# Fitting a helical minibinder to vignain

The starting design is a helical minibinder of 72 residues with no reliably predicted position on its target, vignain, a cysteine protease from Ricinus communis. All structures and outcomes here come from computation, not measurement.

Target sequence: TVPASVDWRKKGAVTSVKDQGQCGSCWAFSTIVAVEGINQIKTNKLVSLSEQELVDCDTDQNQGCNGGLMDYAFEFIKQRGGITTEANYPYEAYDGTCDVSKENAPAVSIDGHENVPENDENALLKAVANQPVSVAIDAGGSDFQFYSEGVFTGSCGTELDHGVAIVGYGTTIDGTKYWTVKNSWGPEWGEKGYIRMERGISDKEGLCGIAMEASYPIKKSSNNPSGIK

Starting binder sequence: MKLKDFKFVNEESVEEFLEEVDRILESDASEEVLEEGLEIIIELFKEGRITLSQFRKYARLLKRAIREVRRR

The two are predicted to dock like this:
Amino acid sequence: TVPASVDWRKKGAVTSVKDQGQCGSCWAFSTIVAVEGINQIKTNKLVSLSEQELVDCDTDQNQGCNGGLMDYAFEFIKQRGGITTEANYPYEAYDGTCDVSKENAPAVSIDGHENVPENDENALLKAVANQPVSVAIDAGGSDFQFYSEGVFTGSCGTELDHGVAIVGYGTTIDGTKYWTVKNSWGPEWGEKGYIRMERGISDKEGLCGIAMEASYPIKKSSNNPSGIK
Amino acid sequence: MKLKDFKFVNEESVEEFLEEVDRILESDASEEVLEEGLEIIIELFKEGRITLSQFRKYARLLKRAIREVRRR
């Protein structure tokens, strides 16, 4: 069984809310939240990691500000021996040229990734109990875009167009179950950059399709690269 | 029918390809055919010929199918 509630922010595993700006790089932000999370869990160190390295350098299958998949980003991070820090390779909100010298200074490595069984909010719950999890949602509707507070219950479809990360779950005093979701639209959106989305709905896809495309990085040890090449 | 023989001259030919991928996903297709489909889906996305939502959908389904074949 899993705890009744989890909040990875309270466990020190989540960096401050970031802002992708006018670049369709949500896939990179979603990936980075999950990697930041598992790194803190395995090393007890919270390190802000670079979305711009993914945007600029992870270009074989992903398309920077035109979109991408978190799964390909996880594989990029594994293949390249890690990902560097936000401080070393800052976010610029545009498609830049891969800065190889910065890429060659990885700070955190992973050993791969796993997919959560799709359309299974119980499997998703178990995954989130262990670490922050990258998910895709349908964020194209106005109700989502103009969300300000409370537990979001729709309306939205399941046409997945936005990558975010689940960093916890809980139940309100009046019994409404929710996912705590970190967005990348700045801290002024939603609840200080977060949205609580209803959990345990009758549709197997979950609210806005949140259970359709969930994945998380694998990190087997506390070992990280030296960061120096 | 072979996925590599598709020619992408217009939007309709892309839709025909996607329909064929749908049929392949419902069949007993080999890992090789599924991987070819995934490679073509990636190229179509890079060329701007399919939407991000289409890319996410088909990449997810093809990757899942490849994993399932590899377990056999």

## The binder's second and third helices

Does F45Y+S53K+R60V, at binder positions with no established contacts, do anything to predicted binding? Yes, it weakens it, and the starting design stays. Neither version settles on the target, so contacts cannot explain the difference.

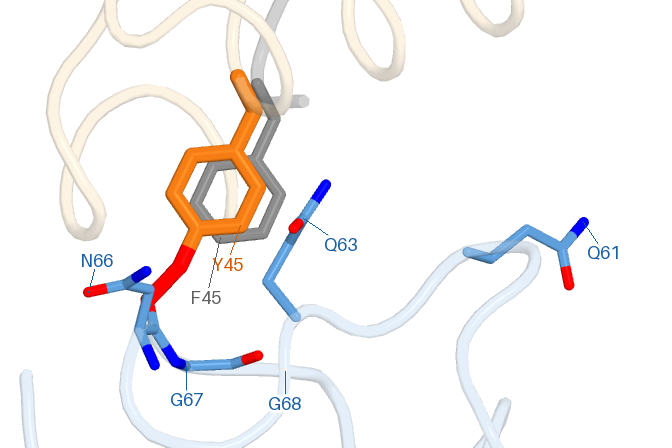
F45Y near target Q61, Q63 and N66 to G68, with the old side chain gray, the new one orange and target residues blue. Only one of the repeated predictions is pictured each time, with dashes for its possible hydrogen bonds; the discussion ignores those that don't recur across predictions.

Does I42P+R56F+R64K, again at positions without known partners, give better predicted affinity than the starting design? No, about equal affinity. The binder's placement remains uncertain, and the mutations are left behind.

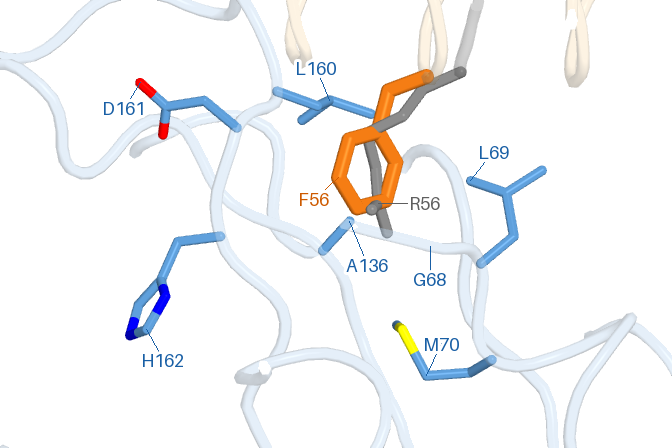
R56F with target L69, M70, A136 and L160.

Would you keep or drop K46T+R56V+A59D, which changes three more residues with no defined contacts? Keep it; predicted binding improves, making this the best design so far. Binder T46 now rests on target Q61 and forms a backbone hydrogen bond to target Q63. Binder V56 meets target L69 and L160, while binder D59 lies against target L69 and Y72 and hydrogen bonds to the tyrosine, despite the like charge of target E213 nearby. Valine plausibly suits the leucines better than charged arginine, but this step isolates no single mutation.

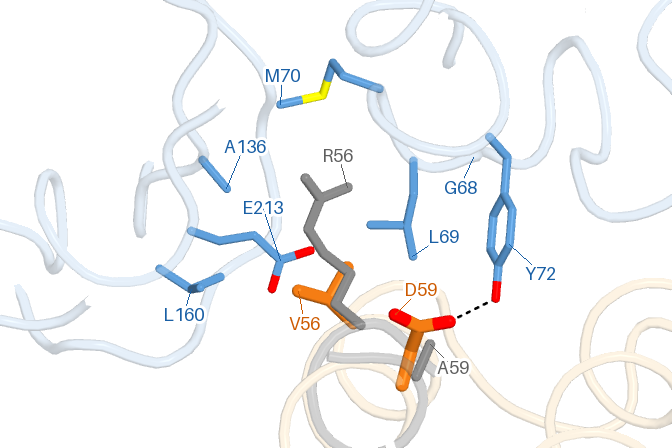
R56V+A59D with target L69, Y72, L160 and E213.

## Around target Q61, Q63 and Y72

Binder I42 and T46 touch target Q61, and binder R64 forms a salt bridge with target E118. Is I42H+T46N+R64H favourable or unfavourable for predicted binding? Strongly unfavourable. The binder no longer has a clear position, perhaps because separate parts of the interface are disturbed at once.

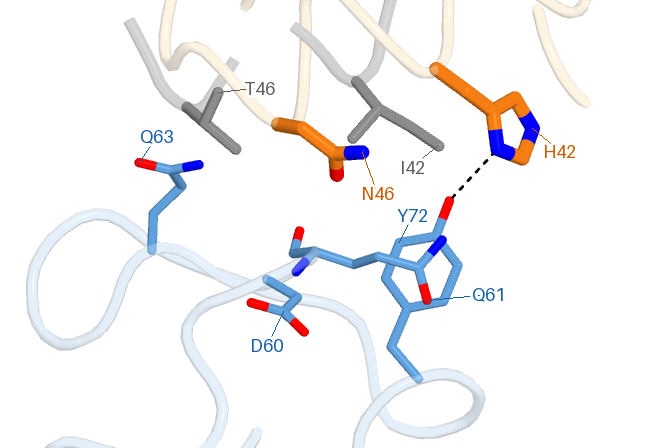
I42H+T46N with target D60, Q61, Q63 and Y72.

T46N+D59L replaces the threonine beside target Q61 and the aspartate bonded to target Y72. Is it predicted to at least match the best design so far? No, it falls far short, and its placement is unreliable. Leucine's side chain cannot hydrogen bond to the tyrosine, which may matter, though T46N appears in both this loss and the previous one.

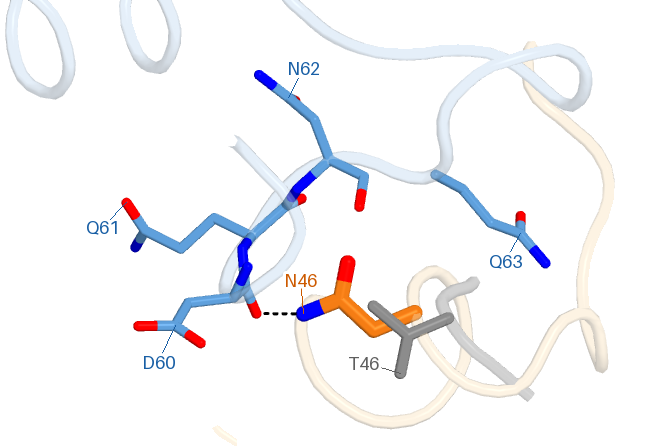
T46N beside the target loop from D60 to Q63.

Binder F45 lies against target Q63 and G67, with binder T46 on target Q61. Does F45S+T46M change predicted binding at all? Not really, and it is not adopted. Binder S45 hydrogen bonds to target Q63, and binder M46 touches both glutamines while retaining the backbone bond. These contacts may offset losing the ring and a salt bridge from binder R60 to target E118.

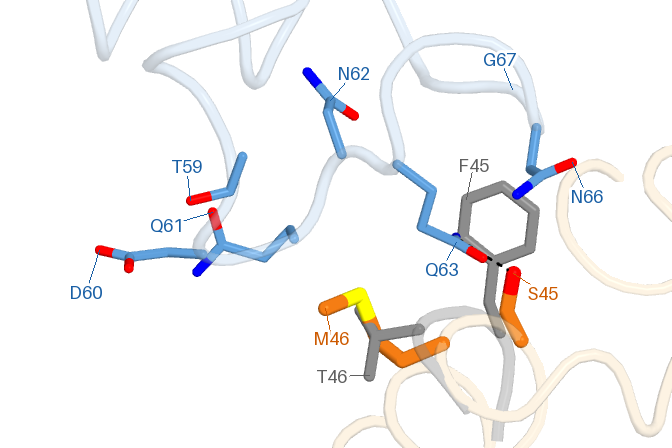
F45S+T46M with target Q61, Q63, N66 and G67.

Binder F55 and D59 both sit against target L69 and Y72. Does F55L+D59A improve predicted affinity? No, it is much poorer, and the binder has no dependable placement. Shrinking both side chains probably gives up nonpolar packing along with the hydrogen bond to the tyrosine, though their shares cannot be separated.

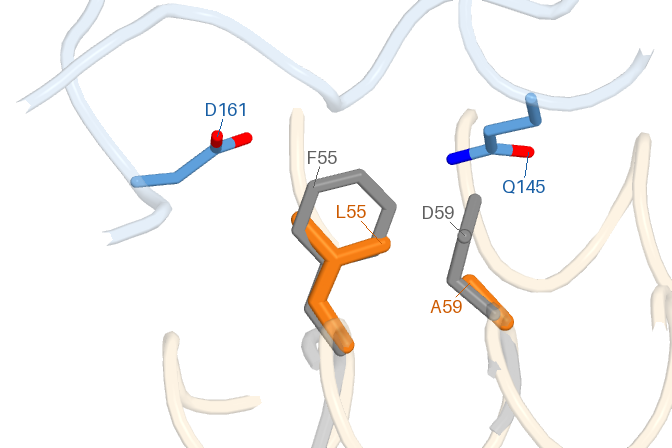
F55L+D59A with target Q145 and D161, the old binder overlaid on the new pose.

Binder S13 and E36 make no consistent target contact, while binder I42 touches target Q61. Would you keep S13D+E36D+I42P? Either way; predicted binding hardly shifts, so the best design so far stays. Binder P42 still touches target Q61. Binder K63 trades its hydrogen bond to target Y72 for a salt bridge with target D71, and binder R60 leaves target E118 for E213. These exchanges may roughly cancel.

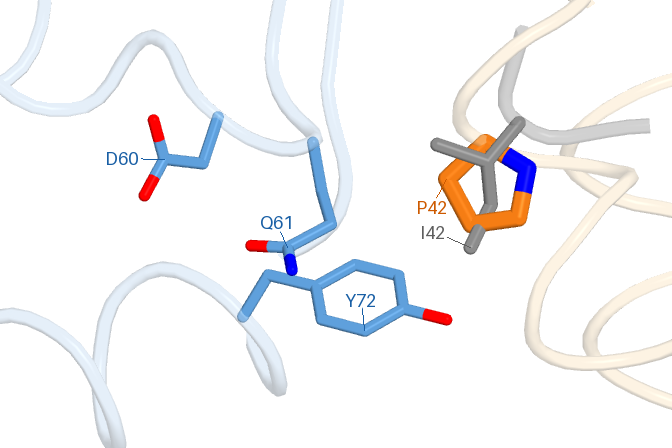
I42P with target D60, Q61 and Y72.

F45N+T46H+S53H changes the binder residues resting on target Q63 and G67, on Q61, and on E159, respectively. Is it favourable for modelled binding? It is very unfavourable, leaving no clear docking arrangement. Losing the phenylalanine ring seems an incomplete explanation, since serine is tolerated there alongside T46M.

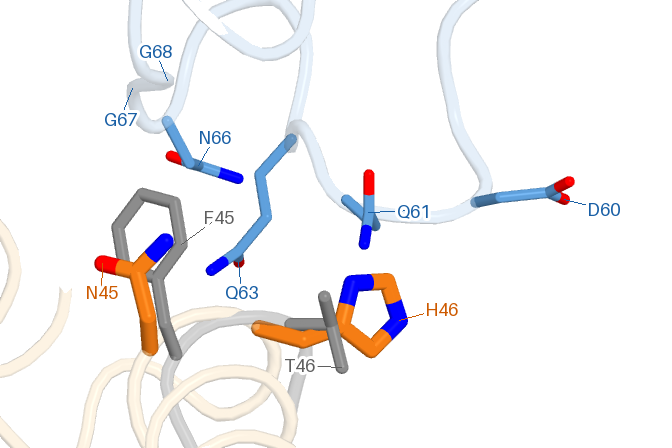
F45N+T46H with target Q61, Q63, G67 and G68.

## From target E118 across to E159

Binder R64 pairs with the opposite charge of target E118. Is R64N predicted to be at least as good as the best design so far? Yes, it matches it, though arginine is retained. Binder N64 hydrogen bonds to the same glutamate, suggesting that a neutral polar partner suffices. Elsewhere, binder I42 and F45 gain contacts while binder V56 loses target L69.

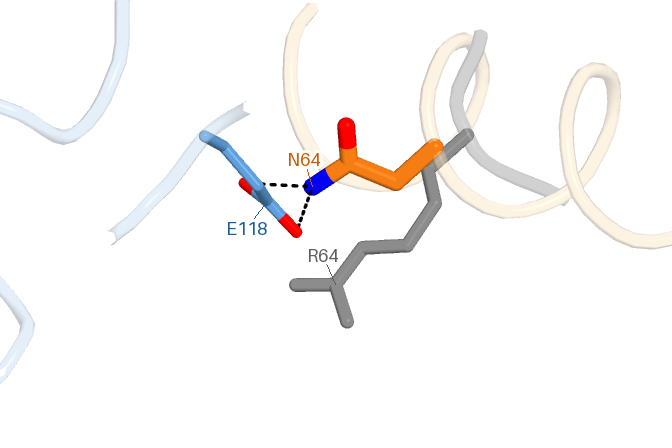
R64N beside target E118.

Does I42N+F45L+R64K, which alters the partners of target Q61, Q63, G67 and E118, affect predicted binding? Yes, it weakens it greatly, and the binder's position becomes uncertain. Lysine preserves the charge at a site that tolerates asparagine, so suspicion falls on the two second-helix mutations, although neither is tested alone.

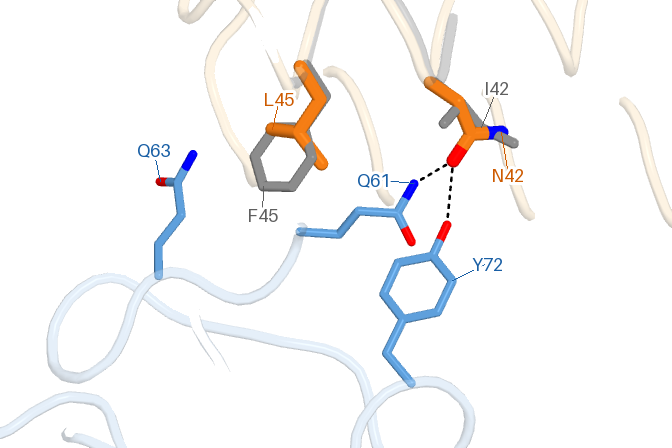
I42N+F45L with target Q61, Q63 and Y72, the old binder overlaid on the new pose.

Binder T46 touches target Q61, binder F55 touches target L69 and Y72, and binder K63 hydrogen bonds to that tyrosine. Does T46Y+F55Y+K63F give better predicted affinity? No, far poorer, with no trustworthy placement. Phenylalanine cannot supply lysine's hydrogen bond, and either new tyrosine might crowd its neighbours.

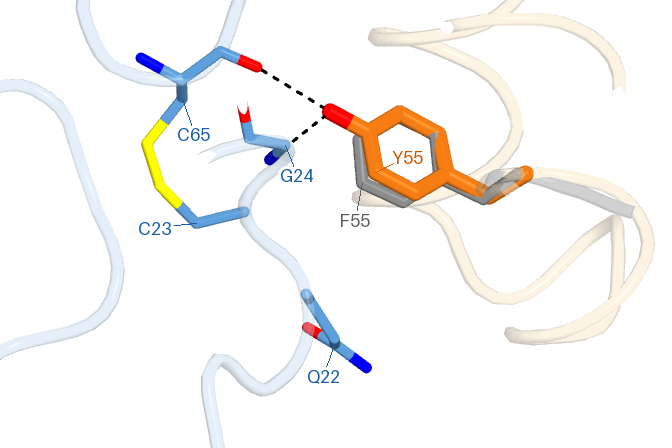
F55Y with target Q22, C23, G24 and C65, the old binder overlaid on the new pose.

Binder S53 sits against target E159. Would you keep or drop S53Y? Drop it; predicted binding suffers badly, and the binder no longer settles in one place. This mutation acts alone, and a likely reason is that a large ring does not fit where serine does.

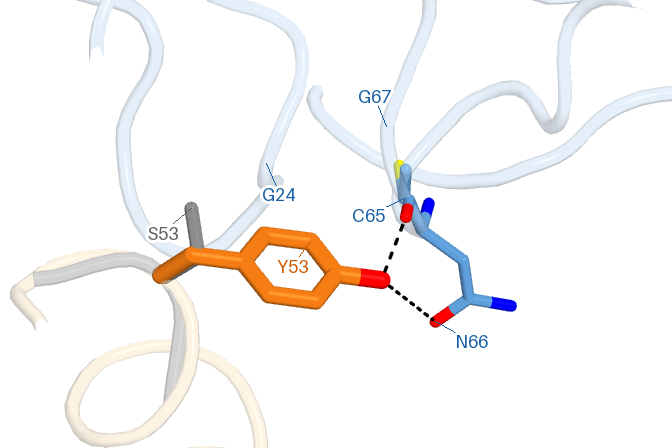
S53Y with target G24, C65, N66 and G67, the old binder overlaid on the new pose.

## Along the binder's second helix

Binder L38 only grazes target Y72. Is L38Y favourable or unfavourable in the prediction? Sharply unfavourable, with the docking now in doubt. So faint a contact does not explain the loss, though tyrosine might crowd the interface or disturb the binder's own packing.

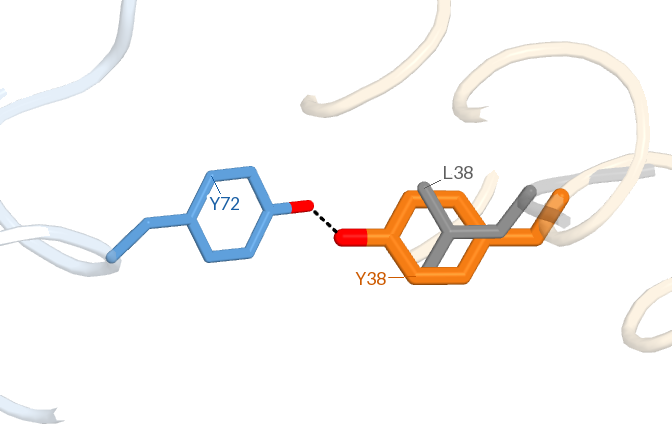
L38Y beside target Y72.

Binder T46 rests on target Q61 and bonds through its backbone to target Q63. Does T46K, a return to the starting residue, at least equal the best design so far in predicted binding? Yes, and far surpasses it, so it is carried forward. Binder K46 lies along target Q63 and hydrogen bonds to the backbone of target D60, probably thanks to its long reach and terminal amine. Only R56V+A59D now separates this design from the start, so that pair improves the prediction without K46T.

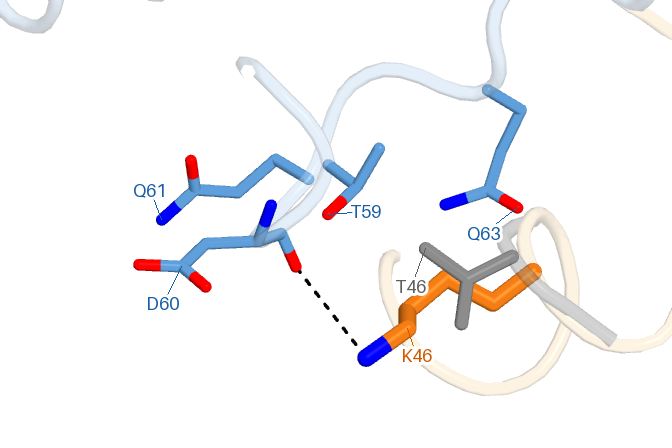
T46K with target T59, D60, Q61 and Q63.

Binder I42 still touches target Q61. Does I42P alone do anything to predicted binding? Yes, it weakens it, and isoleucine stays. Proline keeps that contact, but target Y72 loses binder K63 while gaining binder F55. Proline may distort the helix, although the earlier neutral combinations containing it suggest that the cost depends on the surrounding sequence.

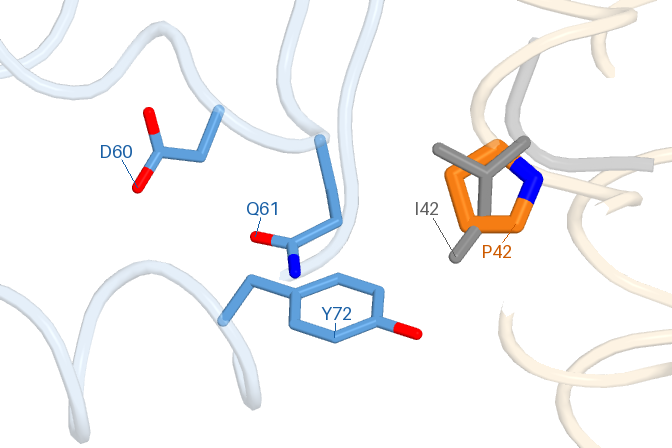
I42P beside target D60, Q61 and Y72.

## The surface around target L69 and L160

Binder I42 meets target Q61, binder F55 meets target L69, and binder V56 spans target L69 and L160. Does I42N+F55L+V56F raise predicted affinity? No, it lowers it greatly. Binder F56 additionally reaches target A136, D161 and E213, and binder L55 keeps target L69. Binder N42 now hydrogen bonds to target Y72, while binder D59 loses its hold on that residue. This loss may outweigh the added packing.

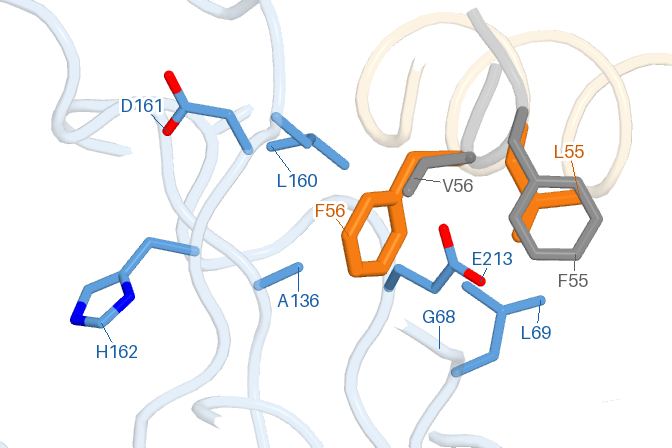
F55L+V56F with target L69, A136, L160, D161 and E213.

Binder L52 lies against target G67 and D161, and binder V56 against target L69 and L160. Would you keep L52Q+V56F? Keep it; predicted binding improves slightly. Binder Q52 retains leucine's contacts and adds a hydrogen bond to the backbone of target G68. Binder F56 spreads over target L69, M70, A136, L160, D161 and E213, and binder S53 gains a bond to the backbone of target L160. Fuller packing and backbone bonds may both help, but neither mutation is isolated, and V56F also appears in the preceding loss.

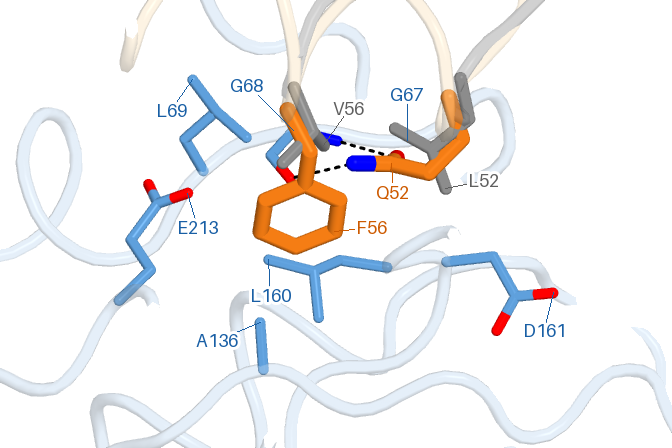
L52Q+V56F with target G67, G68, L69, L160 and D161.

## The whole interface

The best design overall carries L52Q+R56F+A59D relative to the start. Its predicted binding is far better, and its interface is modelled with confidence.

Final binder sequence: MKLKDFKFVNEESVEEFLEEVDRILESDASEEVLEEGLEIIIELFKEGRITQSQFFKYDRLLKRAIREVRRR

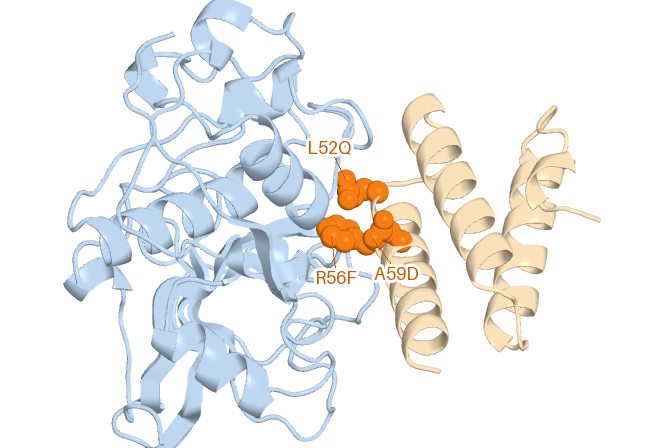
The final complex, with the target pale blue, the binder pale orange and side chains that differ from the start as orange spheres.

What does vignain want from a binder? The predictions favour nonpolar packing around target L69, bordered by hydrogen bonds. On the binder's third helix, F55 and a hydrophobic residue at 56, valine or phenylalanine, supply the packing. Binder D59 and K63 hydrogen bond to target Y72, while binder Q52 and the small S53 bond to the target's backbone. Binder R60 and R64 pair with target E213 and E118, although neutral, polar asparagine serves about as well at 64.

On the binder's second helix, the clearest predicted preference is lysine over threonine at 46, reaching the backbone of target D60. Binder I42 and F45 add packing against target Q61, Q63, G67 and G68.

The predictions argue against tyrosine at binder positions 38 and 53, and against proline at 42 in the design where it is tested alone. Replacing binder F55 or D59, or placing asparagine at 42 or 46, also accompanies large losses, but always alongside other mutations, so those warnings are less certain.